# A nanobody at the surface of a phytase

The surface this nanobody covers is a patch of short strands and the loops between them, where hydrophobic side chains lie beside backbone groups open to hydrogen bonding. It belongs to a phytase from Alphaproteobacteria.

Target sequence: VATASGRIVRTMKLNTQSEGCVVDPRTARLYAAEEDVGIWRFDARASGSTTAVKLAGVDGKRLVADVEGLAIAAEGAGSGGWLVASSQGDNAYSVYRLADERFAGRFRIAEGRLGSTQETDGIAAMTGDFGPAFPQGLMVAQDGENSPAQNFKLVGWGKIKAALKLR

Starting nanobody (VHH): QVQLQESGGGVVGPGGSLRLACAFSGRTDGIKLGAWFRQTPGEERDFVAAILFERDKPSYGDFVEGRFTITRDNAKNTVNLQMNFLKPEDTADYYCAAITQNPNGKGSIYWGQGTQVTVSS

The two are predicted to dock like this:
């Protein structure tokens, strides 16, 4: 059995606590959430600058602290798609268009028999056809409050796109 | 490629229990989610349950209503579905699935051949 190893080749710093990060290998961009501040973009290359560019700030409206998980829903040719951020403070998810980094909308996961999501600190997104339940992809959202076992919710990405009219 | 083999289907009375198993083989290191779907004649496959491989966290379809439990045995490379309090409405072909993801965020799904569950008196 091979043992994986790694070494640190670059360190990038933020002033306060960060939680989620995600890399878009198509653009070599790293996105990092700083809980009380917002979302930052870095060069993801090992040789890249350590300079952070602020993509979005916590403003109590579009993003409510703490900003936690980040996910990319890659779509279209080239570098298209969406960045999704957990707006943990109001149990919502904020969506930004990757091409221009502009805010595109926000949503909550509706309460079902097992409840809505709360306190989400981990999210993921996968595009693709995963059968009739998830024909355009899925989003995974951790639900920190629903049980001692900590469930997650699967939401159809197509439903999110339709609800927010993402194009 | 990922190959999947289901087992554990059968006939049981209402209120009974069955345990389904799905064994994964082939290139399994890219699997992000193991899942179960079901299909009744004339309908599309319906989501039953999924388990996220990173932290073994489960998710369930609304109709499950706490009756099913999905678990993973990493050592045996299997995903299991314990089904309790079965109802006639649970009668279906049950398919396991593996969802993989490449670094670009695009996913693929691989299906098993299915195992029949029949709930009848």
């Amino acid at each position: 059995v091979a043992t994986a190893s790694g070494r640190i080749v670059r360190t990038m710093k933020l002033n306060t606590q960060s939680e989620g990060c995600v890399v878009d290998p198509r653009t070599a961009r790293l996105y990092a959430a700083e809980e009380d501040v917002g979302i930052w973009r870095f060069d993801a290359r090992a040789s890249g600058s350590t300079t952070a560019v602020k993509l979005a700030g916590v403003d109590g409206k579009r993003l409510v602290a703490d900003v936690e998980g980040l996910a990319i829903a890659a779509e279209g040719a080239g570098s298209g798609g969406w960045l999704v951020a957990s707006s943990q403070g109001d149990n919502a998810y904020s969506v930004y268009r990757l091409a221009d980094e502009r805010f595109a909308g926000r949503f909550r996961i509706a309460e079902g028999r097992l409840g809505s999501t709360q306190e989400t600190d981990g999210i993921a997104a996968m595009t693709g056809d995963f059968g009739p339940a998830f024909p355009q992809g899925l989003m995974v959202a951790q639900d920190g409050e629903n049980s001692p076992a900590q469930n997650f919710k699967l939401v159809g990405w197509g439903k999110i796109k339709a609800a927010l009219k993402l194009r | 490629q990922v190959q999947l083999q289901e087992s554990g289907g059968g006939v049981v009375g209402p209120g009974g229990s069955l345990r389904l198993a799905c064994a994964f083989s082939g290139r399994t290191d890219g699997i992000k989610l193991g899942a179960w779907f079901r299909q009744t004649p004339g309908e599309e496959r319906d989501f039953v349950a999924a388990i996220l491989f990173e932290r073994d966290k489960p998710s369930y379809g609304d109709f499950v209503e706490g009756r099913f439990t999905i678990t993973r045995d990493n050592a045996k490379n299997t995903v299991n579905l314990q089904m309790n309090f079965l109802k006639p409405e649970d009668t279906a072909d049950y398919y396991c699935a593996a969802i993989t993801q490449n670094p670009n965020g695009k996913g693929s799904i691989y299906w098993g051949q299915g195992t029949q569950v029949t709930v009848s008196s």

Every structure and binding outcome here is a prediction, untested by experiment. Numbering runs sequentially along each chain and follows no antibody scheme.

At the start, the binder's CDR2 loop runs along target Q150 and F152, CDR3 follows target A125 to F130, and L33 of CDR1 rests against target M126, L138 and F152. Each candidate is made from, and compared with, the best design so far, called the parent. Substitutions are always in the binder.

## The F152 strand and the F130 loop

The first candidate carries P58L, and predicted binding is essentially unchanged. Leucine keeps proline's backbone hydrogen bond with target F152 and adds bonding to N151, while binder I99 gains contact with target M126. These additions bring no clear benefit, so the starting design remains the parent.

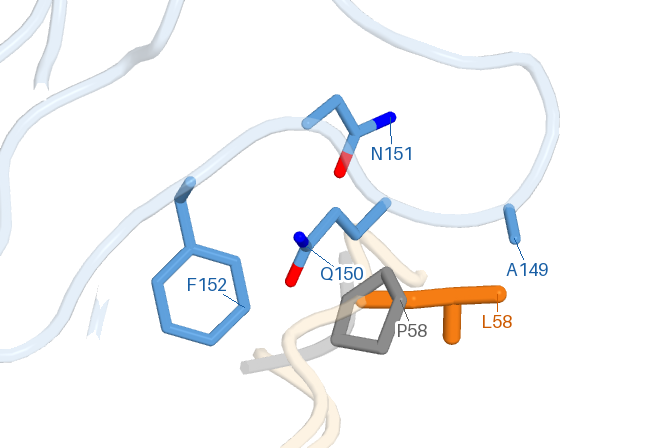
P58L beside target A149 to F152, with the old side chain gray, the new one orange and target residues blue. Each close-up shows one of several predicted models, with close polar atoms joined by dashes; only those that persist from model to model count as bonds in the text.

With K57G+S108H+I109A, predicted binding is improved. Glycine gives up lysine's hydrogen bond to target Q150 and most of its contact with F152, but neighboring binder P58 gains a backbone bond with target N151. Perhaps glycine's flexibility lets CDR2 settle along the target chain. In CDR3, A109 still meets target F130 and H108 only grazes it. No substitution can be credited alone, and all three enter the new parent.

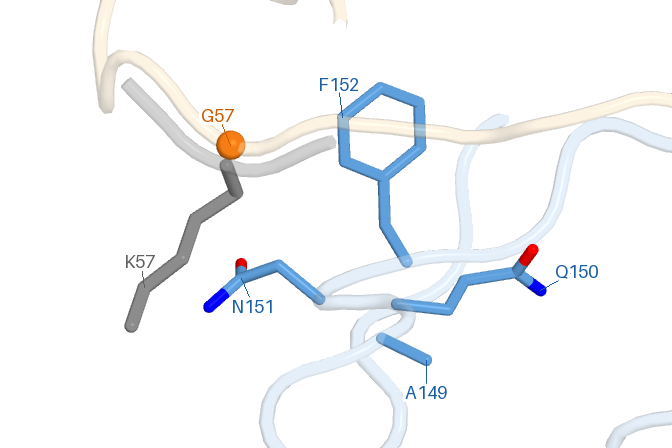
K57G in CDR2, next to target Q150, N151 and F152.

P103Q+G107S+H108W is disfavored by the calculation. Binder G107 makes a backbone hydrogen bond with target T127; serine loses it and leans on F130 instead. The bond may depend on a conformation that comes more easily to glycine. Positions 103 and 108 stay peripheral, while the framework loses contacts with target P132 and F134 despite a new salt bridge from binder D46 to target R113. The parent stays.

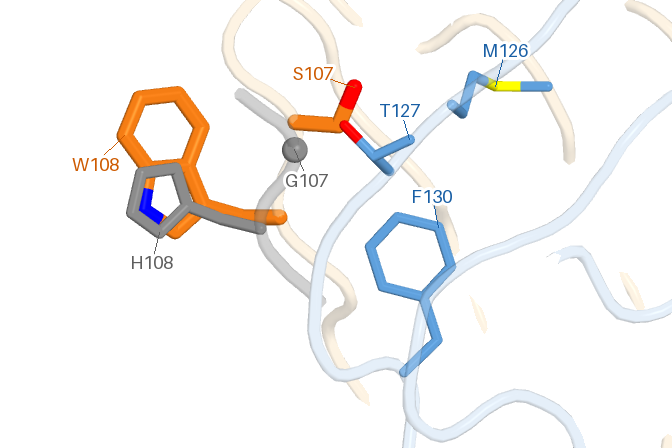
G107S and H108W with target M126, T127 and F130.

## CDR1 and its neighboring loops

For L33T+R55H+P58L, computed binding goes down sharply, and the model cannot place the binder reliably. In the parent, L33 now touches target L154, R55 skims G122 and Q142, and P58 bonds to the N151 backbone. P58L alone appears harmless in the starting design, which casts some suspicion on the other two, including the exchange of leucine for a smaller, polar residue on a hydrophobic surface.

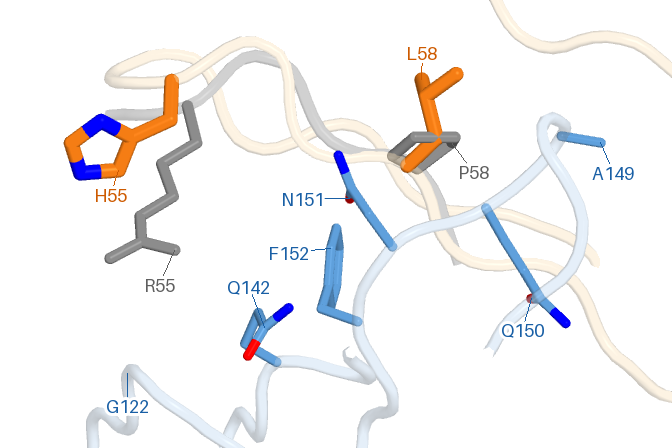
P58L and R55H with target G122, Q142 and A149 to F152.

L33Y+Q101I+A109F is expected to reduce affinity greatly. There is no trustworthy complex to inspect, but the parent suggests reasons. Isoleucine cannot reproduce the hydrogen bond from the Q101 side chain to the backbone of target A125, and aromatic rings at 33 and 109 may crowd target L154 and F130.

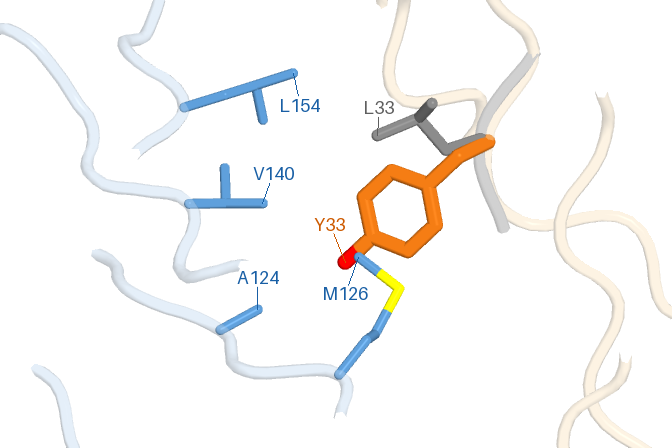
L33Y laid onto the parent's pose, near target A124, M126, V140 and L154.

The next candidate is L33V+R55Q+N104Y, and its predicted binding is reduced. Valine contacts target M126 in place of L154. Q55 and Y104 replace residues that hardly reach the target, and they meet its F152 and P25, respectively. However, binder P58 loses its backbone bond with target N151, and S59 no longer rests on F152. The new contacts apparently fail to pay for a looser CDR2, and the parent is kept.

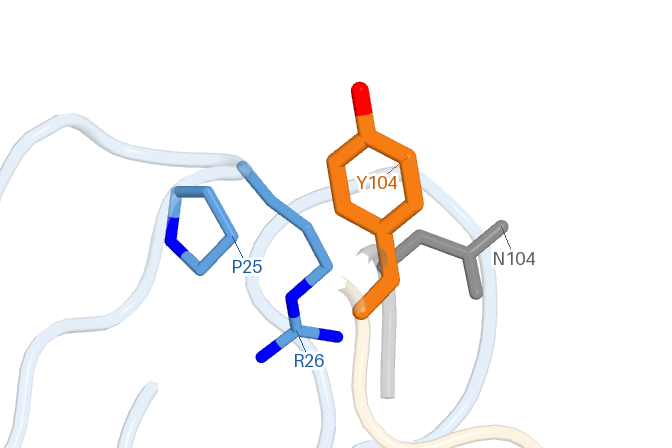
N104Y beside target P25 and R26.

## CDR3, from target I72 to L138

G105H, on its own, is expected to enhance affinity. Glycine only brushes target A74 and T127, whereas histidine lies against I72 and hydrogen bonds to the backbone of V23. Next door, binder K106 gains contact with target A74 and a bond to the G76 backbone. A side chain here seems to fill space that glycine leaves empty, and this candidate becomes the parent.

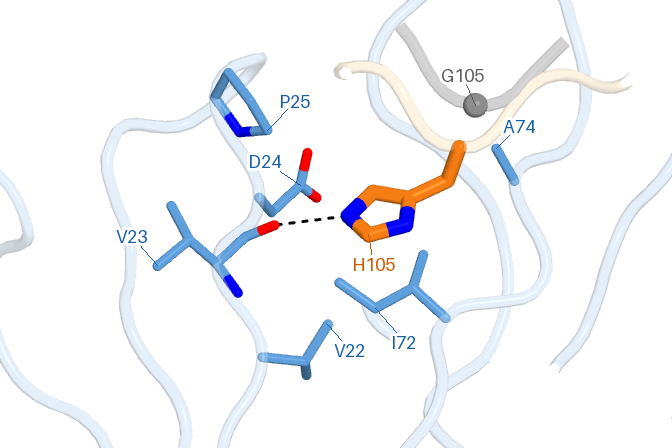
G105H among target V23, P25, I72 and A74.

With I99F+P103Y+H105L, computed binding goes up. F99 keeps isoleucine's contact with target F130 and extends to L138, which binder L33 now also touches. L105 trades the V23 hydrogen bond for a nonpolar seat among target P25, I72 and A74, and binder K106 loses its recent gains. Y103, like proline, scarcely meets target P25. Better hydrophobic fit plausibly outweighs the lost bonds, though the effects cannot be separated. All three substitutions are carried forward.

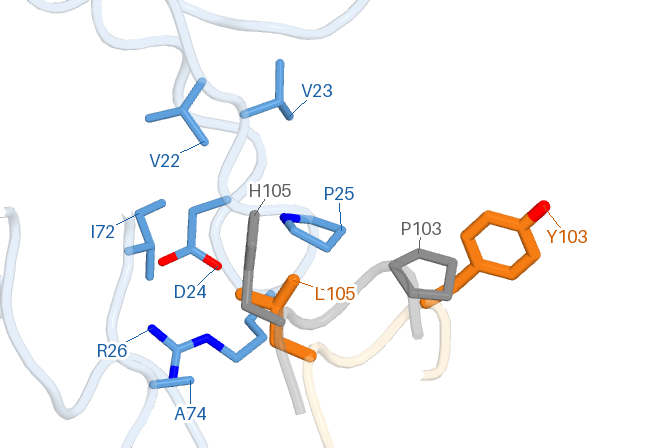
H105L and P103Y with target P25, R26, I72 and A74.

S59N+F99M+T100S is predicted to be harmful. Methionine still reaches target F130 and L138 and adds M126, while position 100 stays marginal. The clearer loss is in CDR2: S59 hydrogen bonds to the backbone of target F152, but the longer asparagine finds no stable partner. Binder P58 also loses its bond with target N151, and L33 leaves L138 and F152. Serine's small size may be what lets the chains lie close.

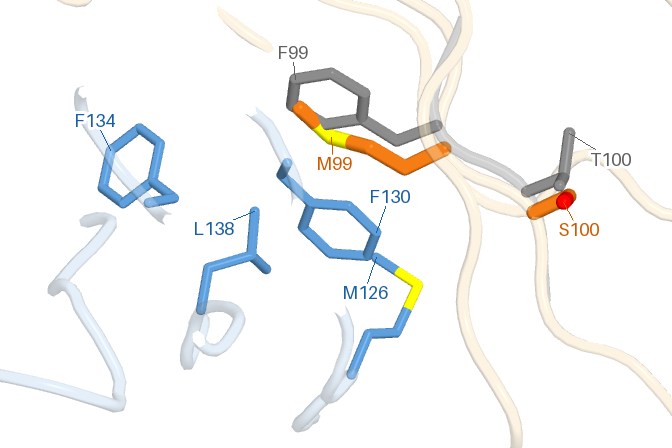
F99M and T100S facing target M126, F130, F134 and L138.

## The strands around V140 and F152

Under L52E+T100A+A109P, predicted binding is greatly reduced, with no dependable docking arrangement. The parent's L52 covers target V140 and F152, where burying a carboxylate would probably be costly. T100 has little contact to lose, but proline at 109 could also distort CDR3 where it meets target F130.

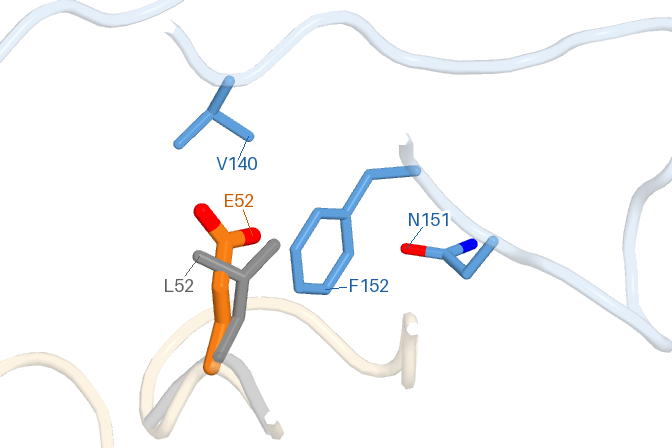
L52E overlaid on the parent's pose, with target V140, N151 and F152.

The calculation strongly disfavors S59R+F99E+Q101V and leaves the binder's position uncertain. Each substitution has a plausible cost. Arginine is far larger than the serine tucked against target F152, glutamate brings charge to hydrophobic F130 and L138, and valine's side chain cannot bond to the A125 backbone.

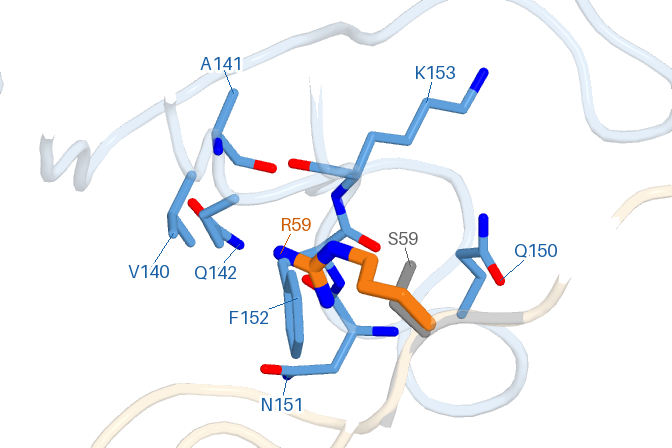
S59R placed on the parent's pose, near target V140, Q142 and Q150 to K153.

R55K+S59D+Q101H sends computed binding steeply down, and no convincing complex emerges. Lysine preserves the charge at 55. Aspartate, however, cannot normally donate a hydrogen bond as serine does, so it may suit the target's F152 backbone poorly. Histidine may also miss the bond that Q101 makes to target A125. The parent still stands.

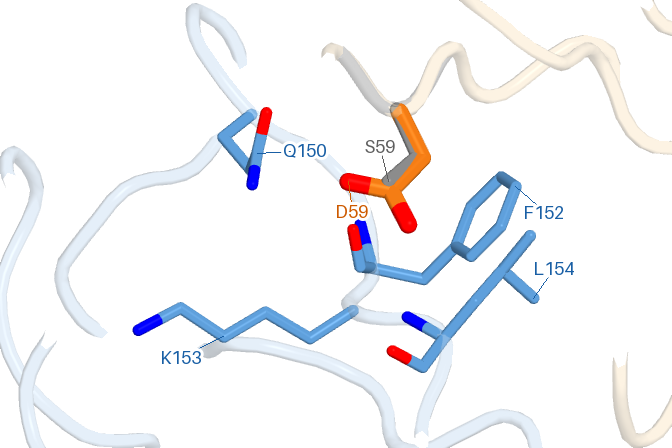
S59D set on the parent's pose, alongside target Q150, F152, K153 and L154.

## The P25 patch and the CDR2 face

L52M+Y103S+L105I is expected to reduce affinity. Methionine retains leucine's contacts with target V140 and F152, and position 103 stays at the fringe of P25. Isoleucine at 105 holds target P25 and A74 but loses I72. Its branch sits closer to the backbone than leucine's, which may spoil the fit, although the other substitutions could contribute.

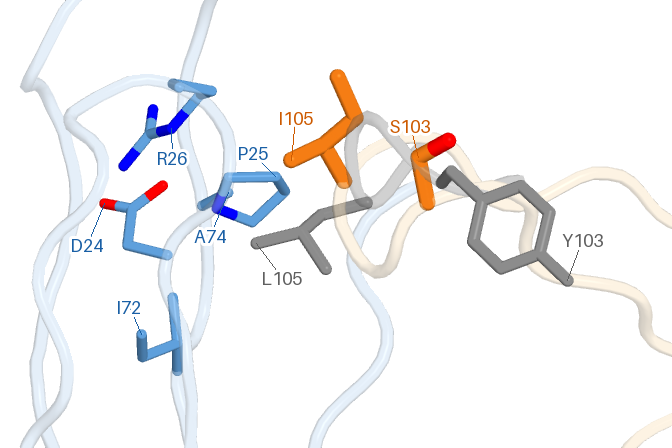
L105I and Y103S near target P25, I72 and A74.

The candidate G57Q+L105T+A109V is predicted to be very harmful, and its placement is too doubtful to read contacts from. Threonine is shorter and more polar than the leucine that spans target P25, I72 and A74. Glutamine may restrict CDR2 near target N151, and valine adds bulk against F130.

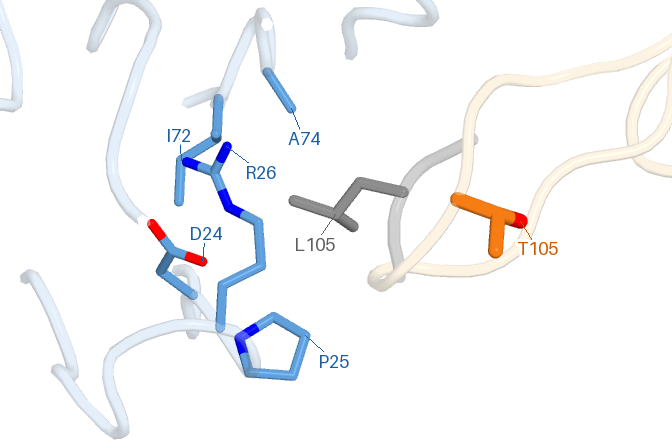
L105T superimposed on the parent's pose, with target P25, I72 and A74.

With R55D alone, computed binding goes far down, leaving no well-defined complex. The parent's arginine makes only glancing contact with target Q142, so the contacts do not explain this result. Reversing the charge might matter at longer range, or the loop might change shape.

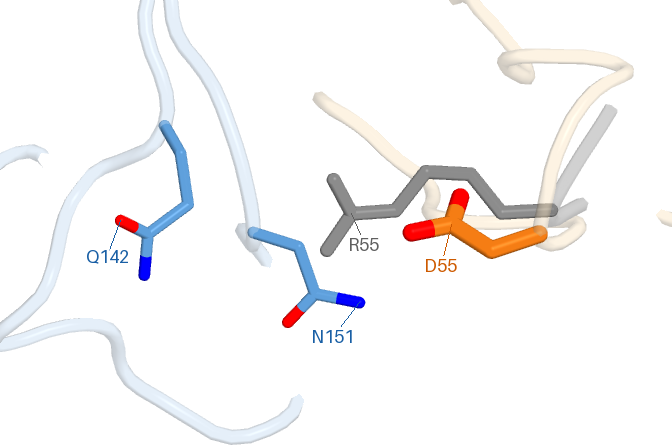
R55D with target Q142 and N151.

L33I+G57Y+L105F is heavily disfavored by the calculation, which finds no reliable way to seat it. Phenylalanine may be too large for leucine's place among target P25, I72 and A74. Equally, tyrosine could crowd CDR2, or isoleucine could upset the fit of position 33 against target L138 and F152.

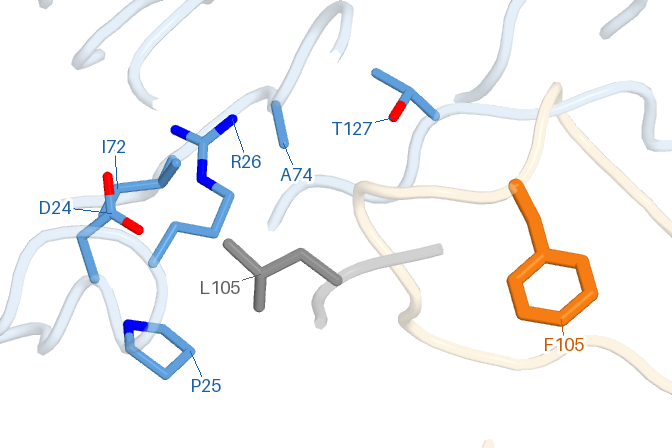
L105F laid onto the parent's pose, among target P25, I72, A74 and T127.

For L52Y, predicted binding is sharply reduced, and the bound arrangement is unresolved. Leucine fits against target V140 and F152, where a rigid ring tipped with a hydroxyl is probably too bulky or too polar. That reading agrees with the other variants here: flexible, nonpolar methionine keeps both contacts, while the glutamate candidate cannot be placed. The parent is retained.

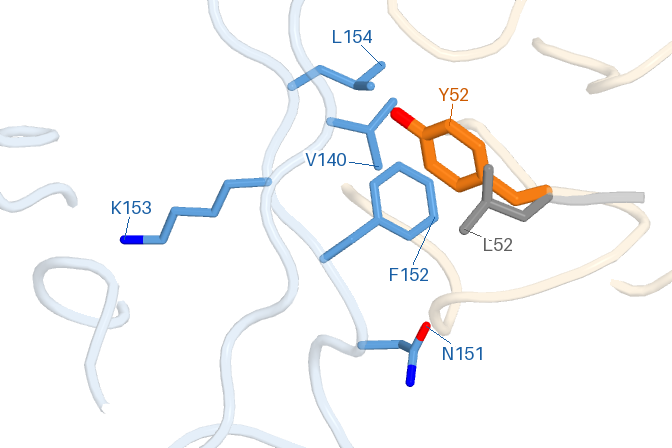
L52Y overlaid on the parent's pose, beside target V140, F152 and L154.

## The interface as a whole

The best design is the candidate that introduces I99F+P103Y+H105L. Relative to the start it carries K57G+I99F+P103Y+G105L+S108H+I109A, and its predicted binding is greatly improved, though confidence in the modelled interface is only moderate.

Final sequence: QVQLQESGGGVVGPGGSLRLACAFSGRTDGIKLGAWFRQTPGEERDFVAAILFERDGPSYGDFVEGRFTITRDNAKNTVNLQMNFLKPEDTADYYCAAFTQNYNLKGHAYWGQGTQVTVSS

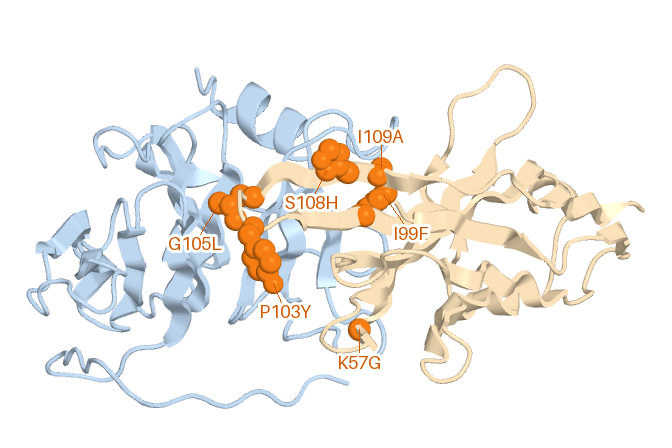
The final complex, with the target pale blue, the binder pale orange and side chains that differ from the start as orange spheres.

The predictions favor a binder that covers this target's hydrophobic patches with closely sized nonpolar side chains: L33 on target L138 and F152, L52 on V140 and F152, F99 on F130 and L138, a small A109 on F130, and L105 among P25, I72 and A74. They also favor hydrogen bonds to the target backbone, from binder P58 to N151, S59 to F152, Q101 to A125 and G107 to T127, with glycine at 57 possibly easing the fit. The framework adds F37 and F47 against target F134 and a salt bridge from E65 to target R113.

The clearest things to avoid are tyrosine at 52 and aspartate at 55, each predicted to be very harmful alone. Combined substitutions argue more tentatively against charge at 52 or 99, larger residues at 57, 59, 107 or 109, and replacing L33 or Q101. At 105, the calculation favors a side chain that reaches target I72, as histidine and leucine both do.